Side-chain changes in an antibody Fv against an Arthrobacter acyl-CoA thioesterase

The target is an acyl-CoA thioesterase from Arthrobacter, and the site is a patch of loops and neighbouring strands.

Target sequence: MTSPTADLQLDSVADRLRHRYQFDESSKNLGIEFVEASEGRVVMSLAVQDTMLNGHRILHGGYLFTLGDTCFAFVCESVGHPSVSRQAEITYIAPGAANSTLIATGVERTRFGRNNIVDVTIHDETGTHLAEMRVFGVITSGK

Starting Fv: VH: QVQLVQSGAEVKKPGASVKVSCKASGYTDPFYAIHWVRQAPGQGLEWMGYISMQGFVTKYNEKFRGKATMTSDTSASTAYMELSSLRSDDTAVYYCARFFSDNRAFPYWGQGTTVTVSS VL: DIVMTQSPSTLSASVGDRVTITCKASQDINGFLAWYQQKPGKAPKLLISDADNLESGVPSRFSGSGSGTEFTLTISSLQPDDFATYFCQQVIDALRTFGQGTKLEIK

Predicted starting complex, target first:
Amino acid sequence: MTSPTADLQLDSVADRLRHRYQFDESSKNLGIEFVEASEGRVVMSLAVQDTMLNGHRILHGGYLFTLGDTCFAFVCESVGHPSVSRQAEITYIAPGAANSTLIATGVERTRFGRNNIVDVTIHDETGTHLAEMRVFGVITSGK
Amino acid sequence: QVQLVQSGAEVKKPGASVKVSCKASGYTDPFYAIHWVRQAPGQGLEWMGYISMQGFVTKYNEKFRGKATMTSDTSASTAYMELSSLRSDDTAVYYCARFFSDNRAFPYWGQGTTVTVSS
Amino acid sequence: DIVMTQSPSTLSASVGDRVTITCKASQDINGFLAWYQQKPGKAPKLLISDADNLESGVPSRFSGSGSGTEFTLTISSLQPDDFATYFCQQVIDALRTFGQGTKLEIK
Repeated sequence: MTSPTADLQLDSVADRLRHRYQFDESSKNLGIEFVEASEGRVVMSLAVQDTMLNGHRILHGGYLFTLGDTCFAFVCESVGHPSVSRQAEITYIAPGAANSTLIATGVERTRFGRNNIVDVTIHDETGTHLAEMRVFGVITSGK
Repeated sequence: QVQLVQSGAEVKKPGASVKVSCKASGYTDPFYAIHWVRQAPGQGLEWMGYISMQGFVTKYNEKFRGKATMTSDTSASTAYMELSSLRSDDTAVYYCARFFSDNRAFPYWGQGTTVTVSS
Repeated sequence: DIVMTQSPSTLSASVGDRVTITCKASQDINGFLAWYQQKPGKAPKLLISDADNLESGVPSRFSGSGSGTEFTLTISSLQPDDFATYFCQQVIDALRTFGQGTKLEIK
């Protein structure tokens, strides 16, 4: 077991985000996971569960939104500016399949004052483009 | 034009392993997956699983879990499928195919690789 | 797992006949079904996607229909080139499955 002083060597963006992730009960419960992370760019995944399907066995669009919004939040953390979403726009391009894996890539587009914009692109693991999302965030007090 | 070219036919003894390759060309899209499909002599098509060419997602038909191992080399645009502990009932033609999201189907198939397991 | 069941397993027909091949899914697959043709020693060829969408270059005598759990492939006037094995495949689930095939033989 490392001491708290030894843990002060958490220099990578990914290590900082994984530490924050420990407190994200929604993402842990859904099974949202990190794939890659660097400053201003985060890749996350979500394995589609049967409980996420609608009556036609197609992924409910709300889970694409949830994955994208979670990805937005961690992009904001990756640049040291925790944020809440104020507005989000999502375009659903293709249906998500049962037993697939969703992959969200979030990139900070801009920051201005206490505001930011993050774009999130969601594909499945076979390359199907599922959704495009733009999230307009408000930077919180940094606490 | 999209092409999938597979490695040549293999003859193996029981207990050996074999690694079949599938080289993809004619692609400009970085996001795709290669699927593997088995056809035993005189039998139908059996979906075995897929690997994403990013390399971090692999799905197997449970029938082939532990028998087949799918890997990829994205810099070479090549997917691999290794069959371990070969038995005579692994004798089949093994196809690779690309799922194409516009069709939600498999418009592109490799030529097939015949694997024969005989004592 | 979604089981795809084709009928008949074998169909004998003559040139000029209208033939129909049926595919039944064990659960609702909406319209997420593909049809393939396979000739001996060759890879399968995609004929129809999304249950009824004829692929480019496929003759217009081929058609598909159905939704939910029951689907059909129809050849309106059988040609010599059409004697082959036909497979359906569900694509609603990422764990794809094929029907067992229907062999279309010349009578």

All structures here are computed, as is every verdict on whether a change helps, hurts or preserves binding; nothing is measured. HC and LC mark the binder's heavy and light chains, each numbered sequentially rather than by an antibody scheme. The template is the best design so far.

At the start, the HC covers target H123 to T128, with HC Y50 hydrogen bonding to target E125, and reaches target V35, T101 and I103. The LC meets target R57, I58, P95 and A98 to S100.

The LC D93→I mutant should bind the target less avidly than the template, by prediction. This CDR-L3 aspartate rests against target A98 and N99 and hydrogen bonds to the latter. An isoleucine side chain cannot make that bond, a plausible cost, though the variant has no reliable pose to check.

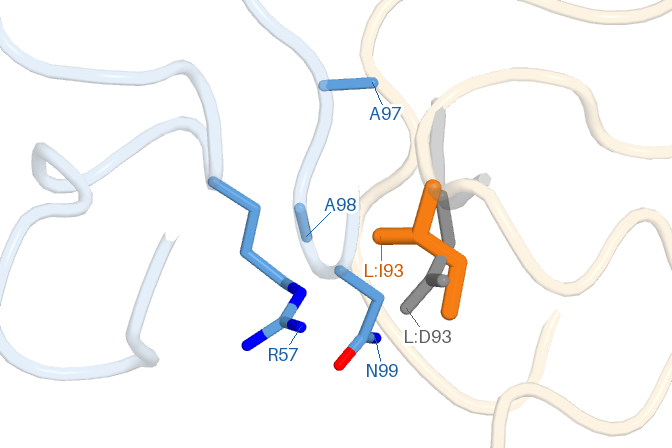
LC D93→I laid onto the template's pose near target R57, A97, A98 and N99, with the old side chain gray, the new one orange and target residues blue. Dashes in these pictures mark polar contacts in a single prediction; only those that persist from model to model count as bonds in the text.

With HC R104→N/LC I92→L, the binder is a weaker predicted hit than the template. HC R104, in CDR-H3, grazes target P95, while LC I92, in CDR-L3, leans on target R57. The new complex is too uncertain to interpret, and this pair alone cannot show which change is responsible.

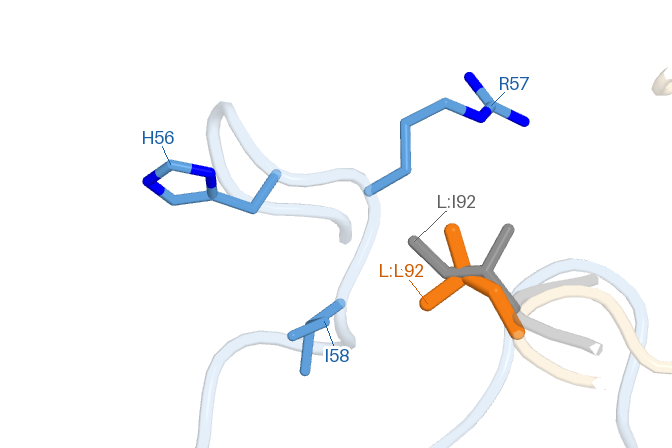
LC I92→L with target H56, R57 and I58.

As for HC F56→I, predicted binding is about the same as the template's. The CDR-H2 phenylalanine lies across target V35 and I103, whereas isoleucine keeps only V35. A smaller hydrophobe apparently serves this greasy patch adequately, but with no gain the template keeps phenylalanine.

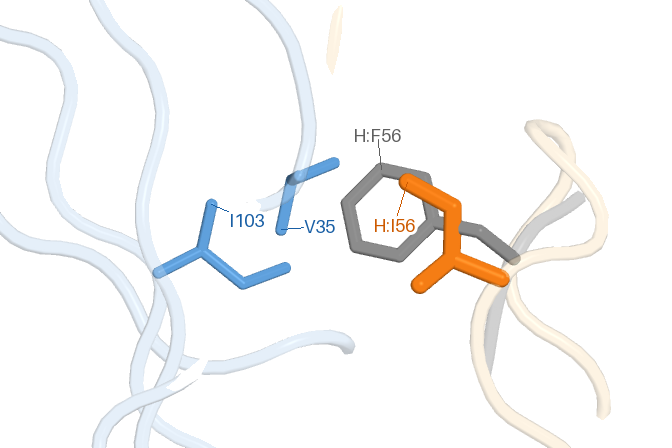
HC F56→I with target V35 and I103.

The HC R104→V/LC D28→E mutant is expected to bind less avidly than the template. Both original residues are marginal contacts, HC R104 by target P95 and LC D28, in CDR-L1, by target H56 and R57. Such light contacts do not explain the drop, and no trustworthy pose emerges for the variant.

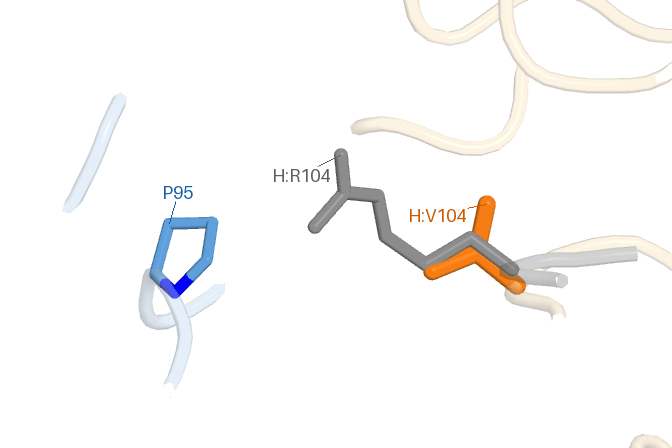
HC R104→V laid onto the template's pose beside target P95.

With LC D93→Y, the binder is a weaker computed hit than the template. Its placement is uncertain, so the tyrosine's contacts are unknown. Since isoleucine also loses here, I infer that the spot beside target A98 and N99 prefers a compact hydrogen-bond acceptor to a bulkier side chain.

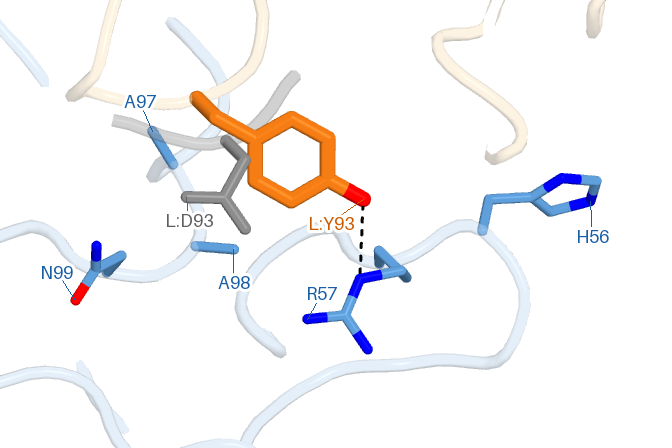
LC D93→Y with target H56, R57, A97, A98 and N99.

For HC V57→L/HC S101→Q, the prediction is looser binding than the template's. HC V57, in CDR-H2, sits against target T101 and E125, and HC S101, in CDR-H3, against target T128. Both replacements are larger and might crowd the interface, but without a dependable model neither can be blamed.

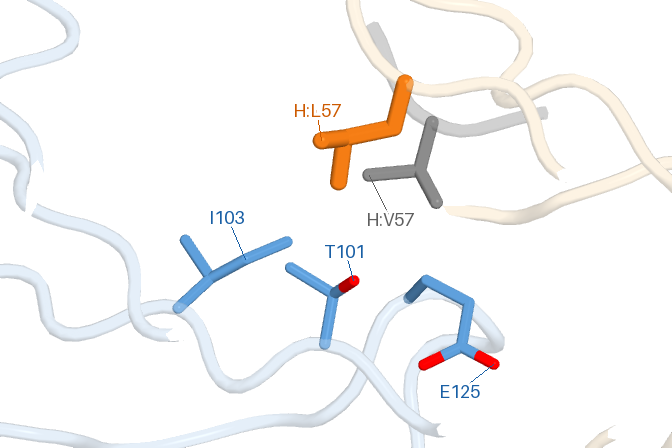
HC V57→L with target T101, I103 and E125.

The LC I92→L mutant is predicted to bind much as the template does, and is not kept. Leucine trades isoleucine's packing against target R57 for glancing contacts with target H56, R57, I58, A97 and A98, while LC F32 loses its packing against target P95. Since this is tolerated alone, the earlier loss with HC R104→N/LC I92→L probably comes from replacing the arginine, or from the combination.

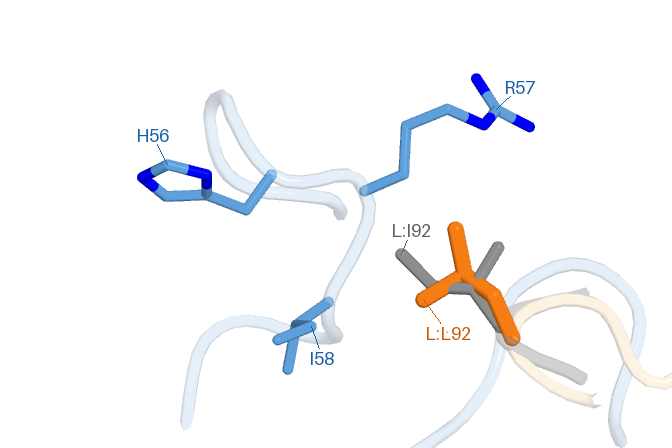
LC I92→L with target H56, R57 and I58.

With HC F99→S/LC N30→L, the binder is a far stronger predicted hit and becomes the template. In CDR-L1, asparagine only skims target H56 and I58, whereas leucine settles against H56, whose ring offers a flat face to a nonpolar side chain. In CDR-H3, phenylalanine brushes target T126 and T128, and serine only T126.

Elsewhere, HC S101 gains a main-chain hydrogen bond with the backbone of target H129, and LC I92 now leans on target I58, though LC D93 loses its packing against target N99. Removing the bulky ring may let CDR-H3 seat better, but the two changes cannot be credited separately.

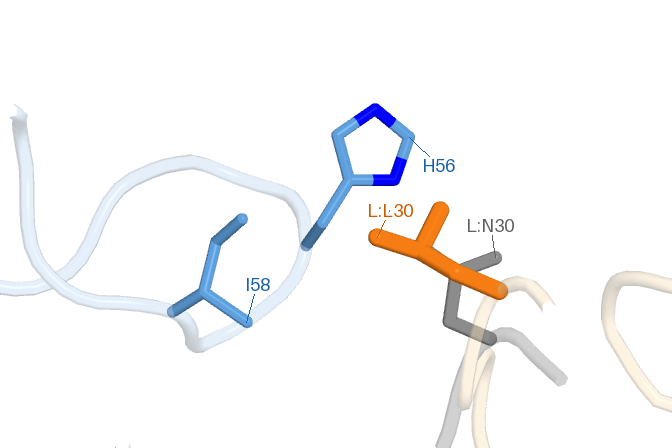
LC N30→L with target H56 and I58.

As for HC F31→I, it is modelled to bind more tightly than the template and is carried forward. In the current template, this CDR-H1 phenylalanine rests only on target I103. Isoleucine keeps that contact and also reaches target H123, E125 and G127, so its branched shape may fit better where the strand runs into the loop.

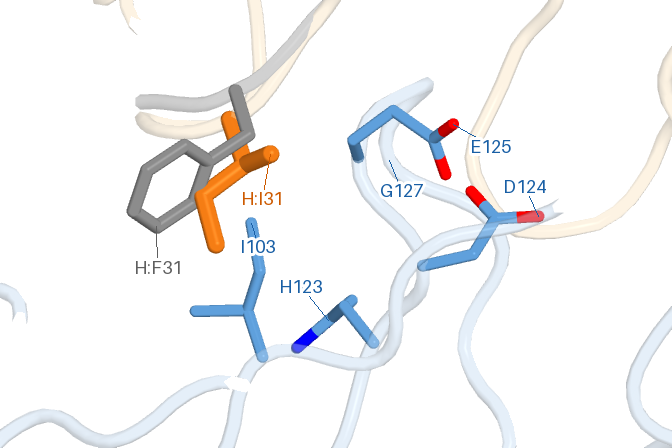
HC F31→I with target I103, H123, D124, E125 and G127.

The HC S52→N/HC V57→G mutant is expected to bind more avidly and takes over as the template. Serine hardly reaches target E125, while asparagine lies against it and hydrogen bonds to its backbone. Glycine gives up valine's contacts with target T101 and E125, but HC K59 now hydrogen bonds to the former and forms a salt bridge with the latter. HC S99 also gains a hydrogen bond to the backbone of target T126. Glycine may make room for the lysine to reach the acid, though neither change is tested alone.

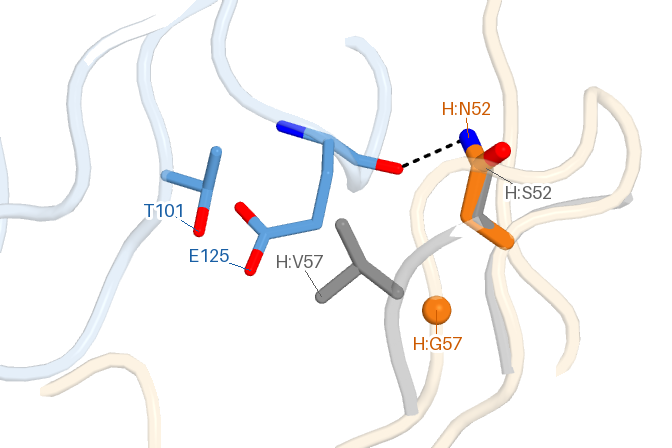
HC S52→N/HC V57→G with target T101 and E125.

With LC I92→V, the binder is a comparable predicted hit to the template, which keeps isoleucine. Packing against target I58 gives way to faint contact with target I58, A97 and A98. As with leucine, close packing here seems to matter little.

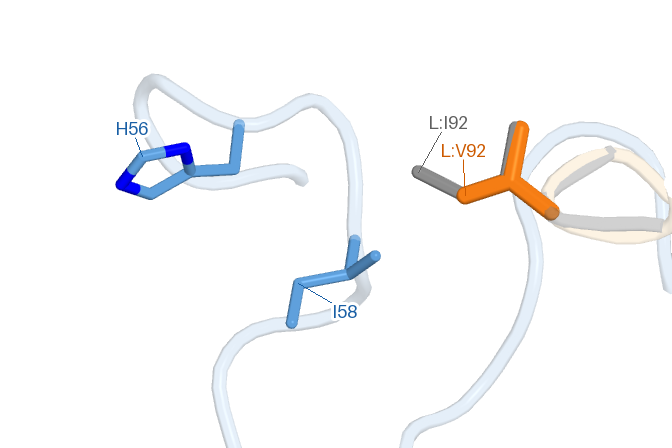
LC I92→V with target H56 and I58.

For HC I31→F/HC S99→D, computed binding is far looser than the template's. Phenylalanine meets target I103, E125 and G127, just as isoleucine does. Aspartate still hydrogen bonds to target T126, but serine's bond to that residue's backbone is gone. HC S101 also loses its backbone bond with target H129, and HC F56 slips off target V35. A carboxylate may sit poorly against this already acidic loop, though its effect is not isolated.

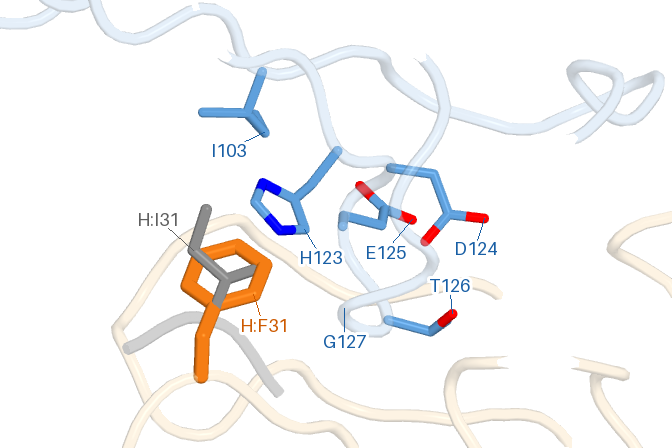
HC I31→F with target I103, H123, D124, E125, T126 and G127.

The HC I31→F/HC S101→T mutant is predicted to bind less avidly than the template. Threonine preserves the backbone bond with target H129, and phenylalanine keeps isoleucine's contacts and adds target H123, so reach alone cannot explain the earlier preference for isoleucine. The visible loss is the bond from HC S99 to the backbone of target T126, which either change could disturb.

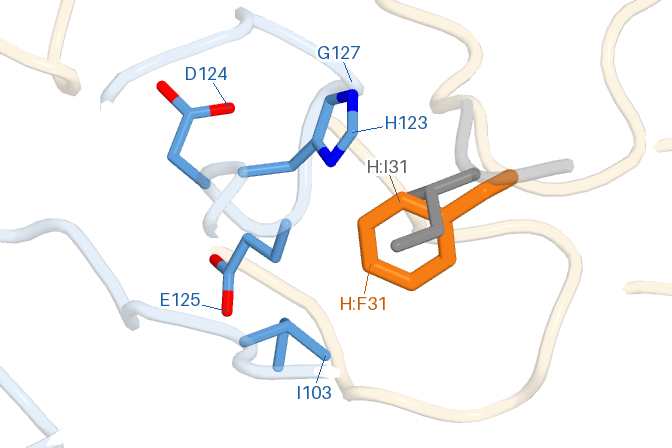
HC I31→F with target I103, H123, D124, E125 and G127.

With HC Y32→N/HC S99→Y, the binder is a weaker modelled hit than the template. HC position 32, in CDR-H1, only skirts the target loop around E125 with either residue. The new tyrosine lies against target T126 and hydrogen bonds to it, in place of serine's bond to the backbone, while HC K59 loses its bond to target T101. Bulk at HC 99 may shift the HC, which would fit the earlier gain when phenylalanine goes, but both comparisons involve a second change.

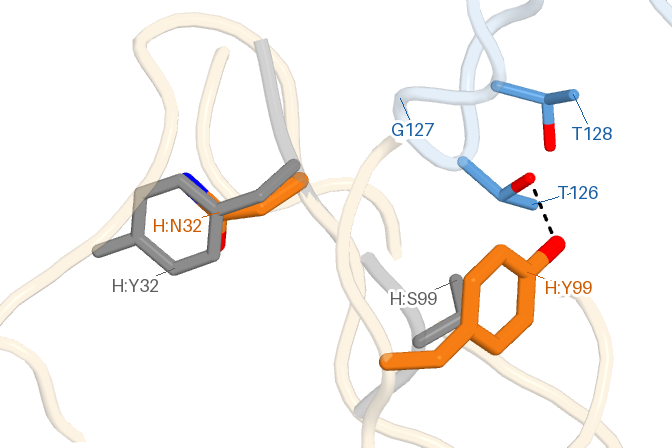
HC Y32→N/HC S99→Y with target T126, G127 and T128.

The best design overall carries HC F31→I/HC S52→N/HC V57→G/HC F99→S/LC N30→L. It is predicted to bind far better than the start, with a confidently modelled interface.

Final Fv: VH: QVQLVQSGAEVKKPGASVKVSCKASGYTDPIYAIHWVRQAPGQGLEWMGYINMQGFGTKYNEKFRGKATMTSDTSASTAYMELSSLRSDDTAVYYCARSFSDNRAFPYWGQGTTVTVSS VL: DIVMTQSPSTLSASVGDRVTITCKASQDILGFLAWYQQKPGKAPKLLISDADNLESGVPSRFSGSGSGTEFTLTISSLQPDDFATYFCQQVIDALRTFGQGTKLEIK

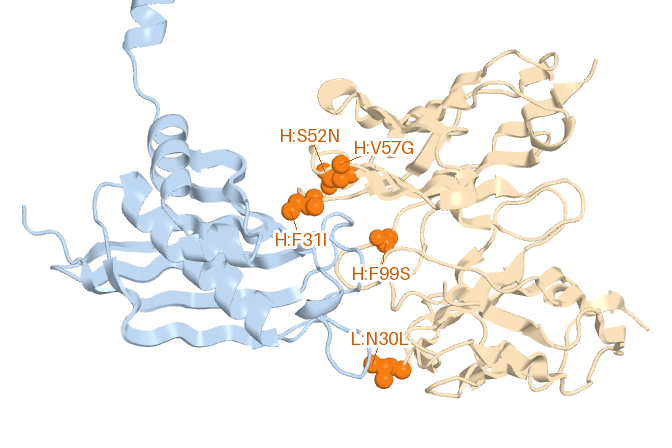
The whole final complex, with the target pale blue, the binder pale orange and side chains that differ from the start as orange spheres.

On the HC side, the predictions favor polar partners for the target loop from E125 to H129. HC Y50, N52 and K59 surround target E125, with glycine at HC 57, while HC S99 and S101 bond to the backbone of target T126 and H129. Beside them, target I103 and V35 suit hydrophobes: isoleucine over phenylalanine at HC 31, and either at HC 56.

On the LC side, they favor LC D93 at target N99, next to the backbone bond between LC A94 and target A98. LC L30 against target H56 belongs to a favorable pair, and LC 92 tolerates isoleucine, leucine or valine. The predictions argue against bulky replacements for LC D93. Less firmly, since the evidence comes from paired changes, they also discourage aromatic or acidic residues at HC 99, larger side chains at HC 57 or 101, and replacing HC R104, which in the final model hydrogen bonds to the backbone of target P95.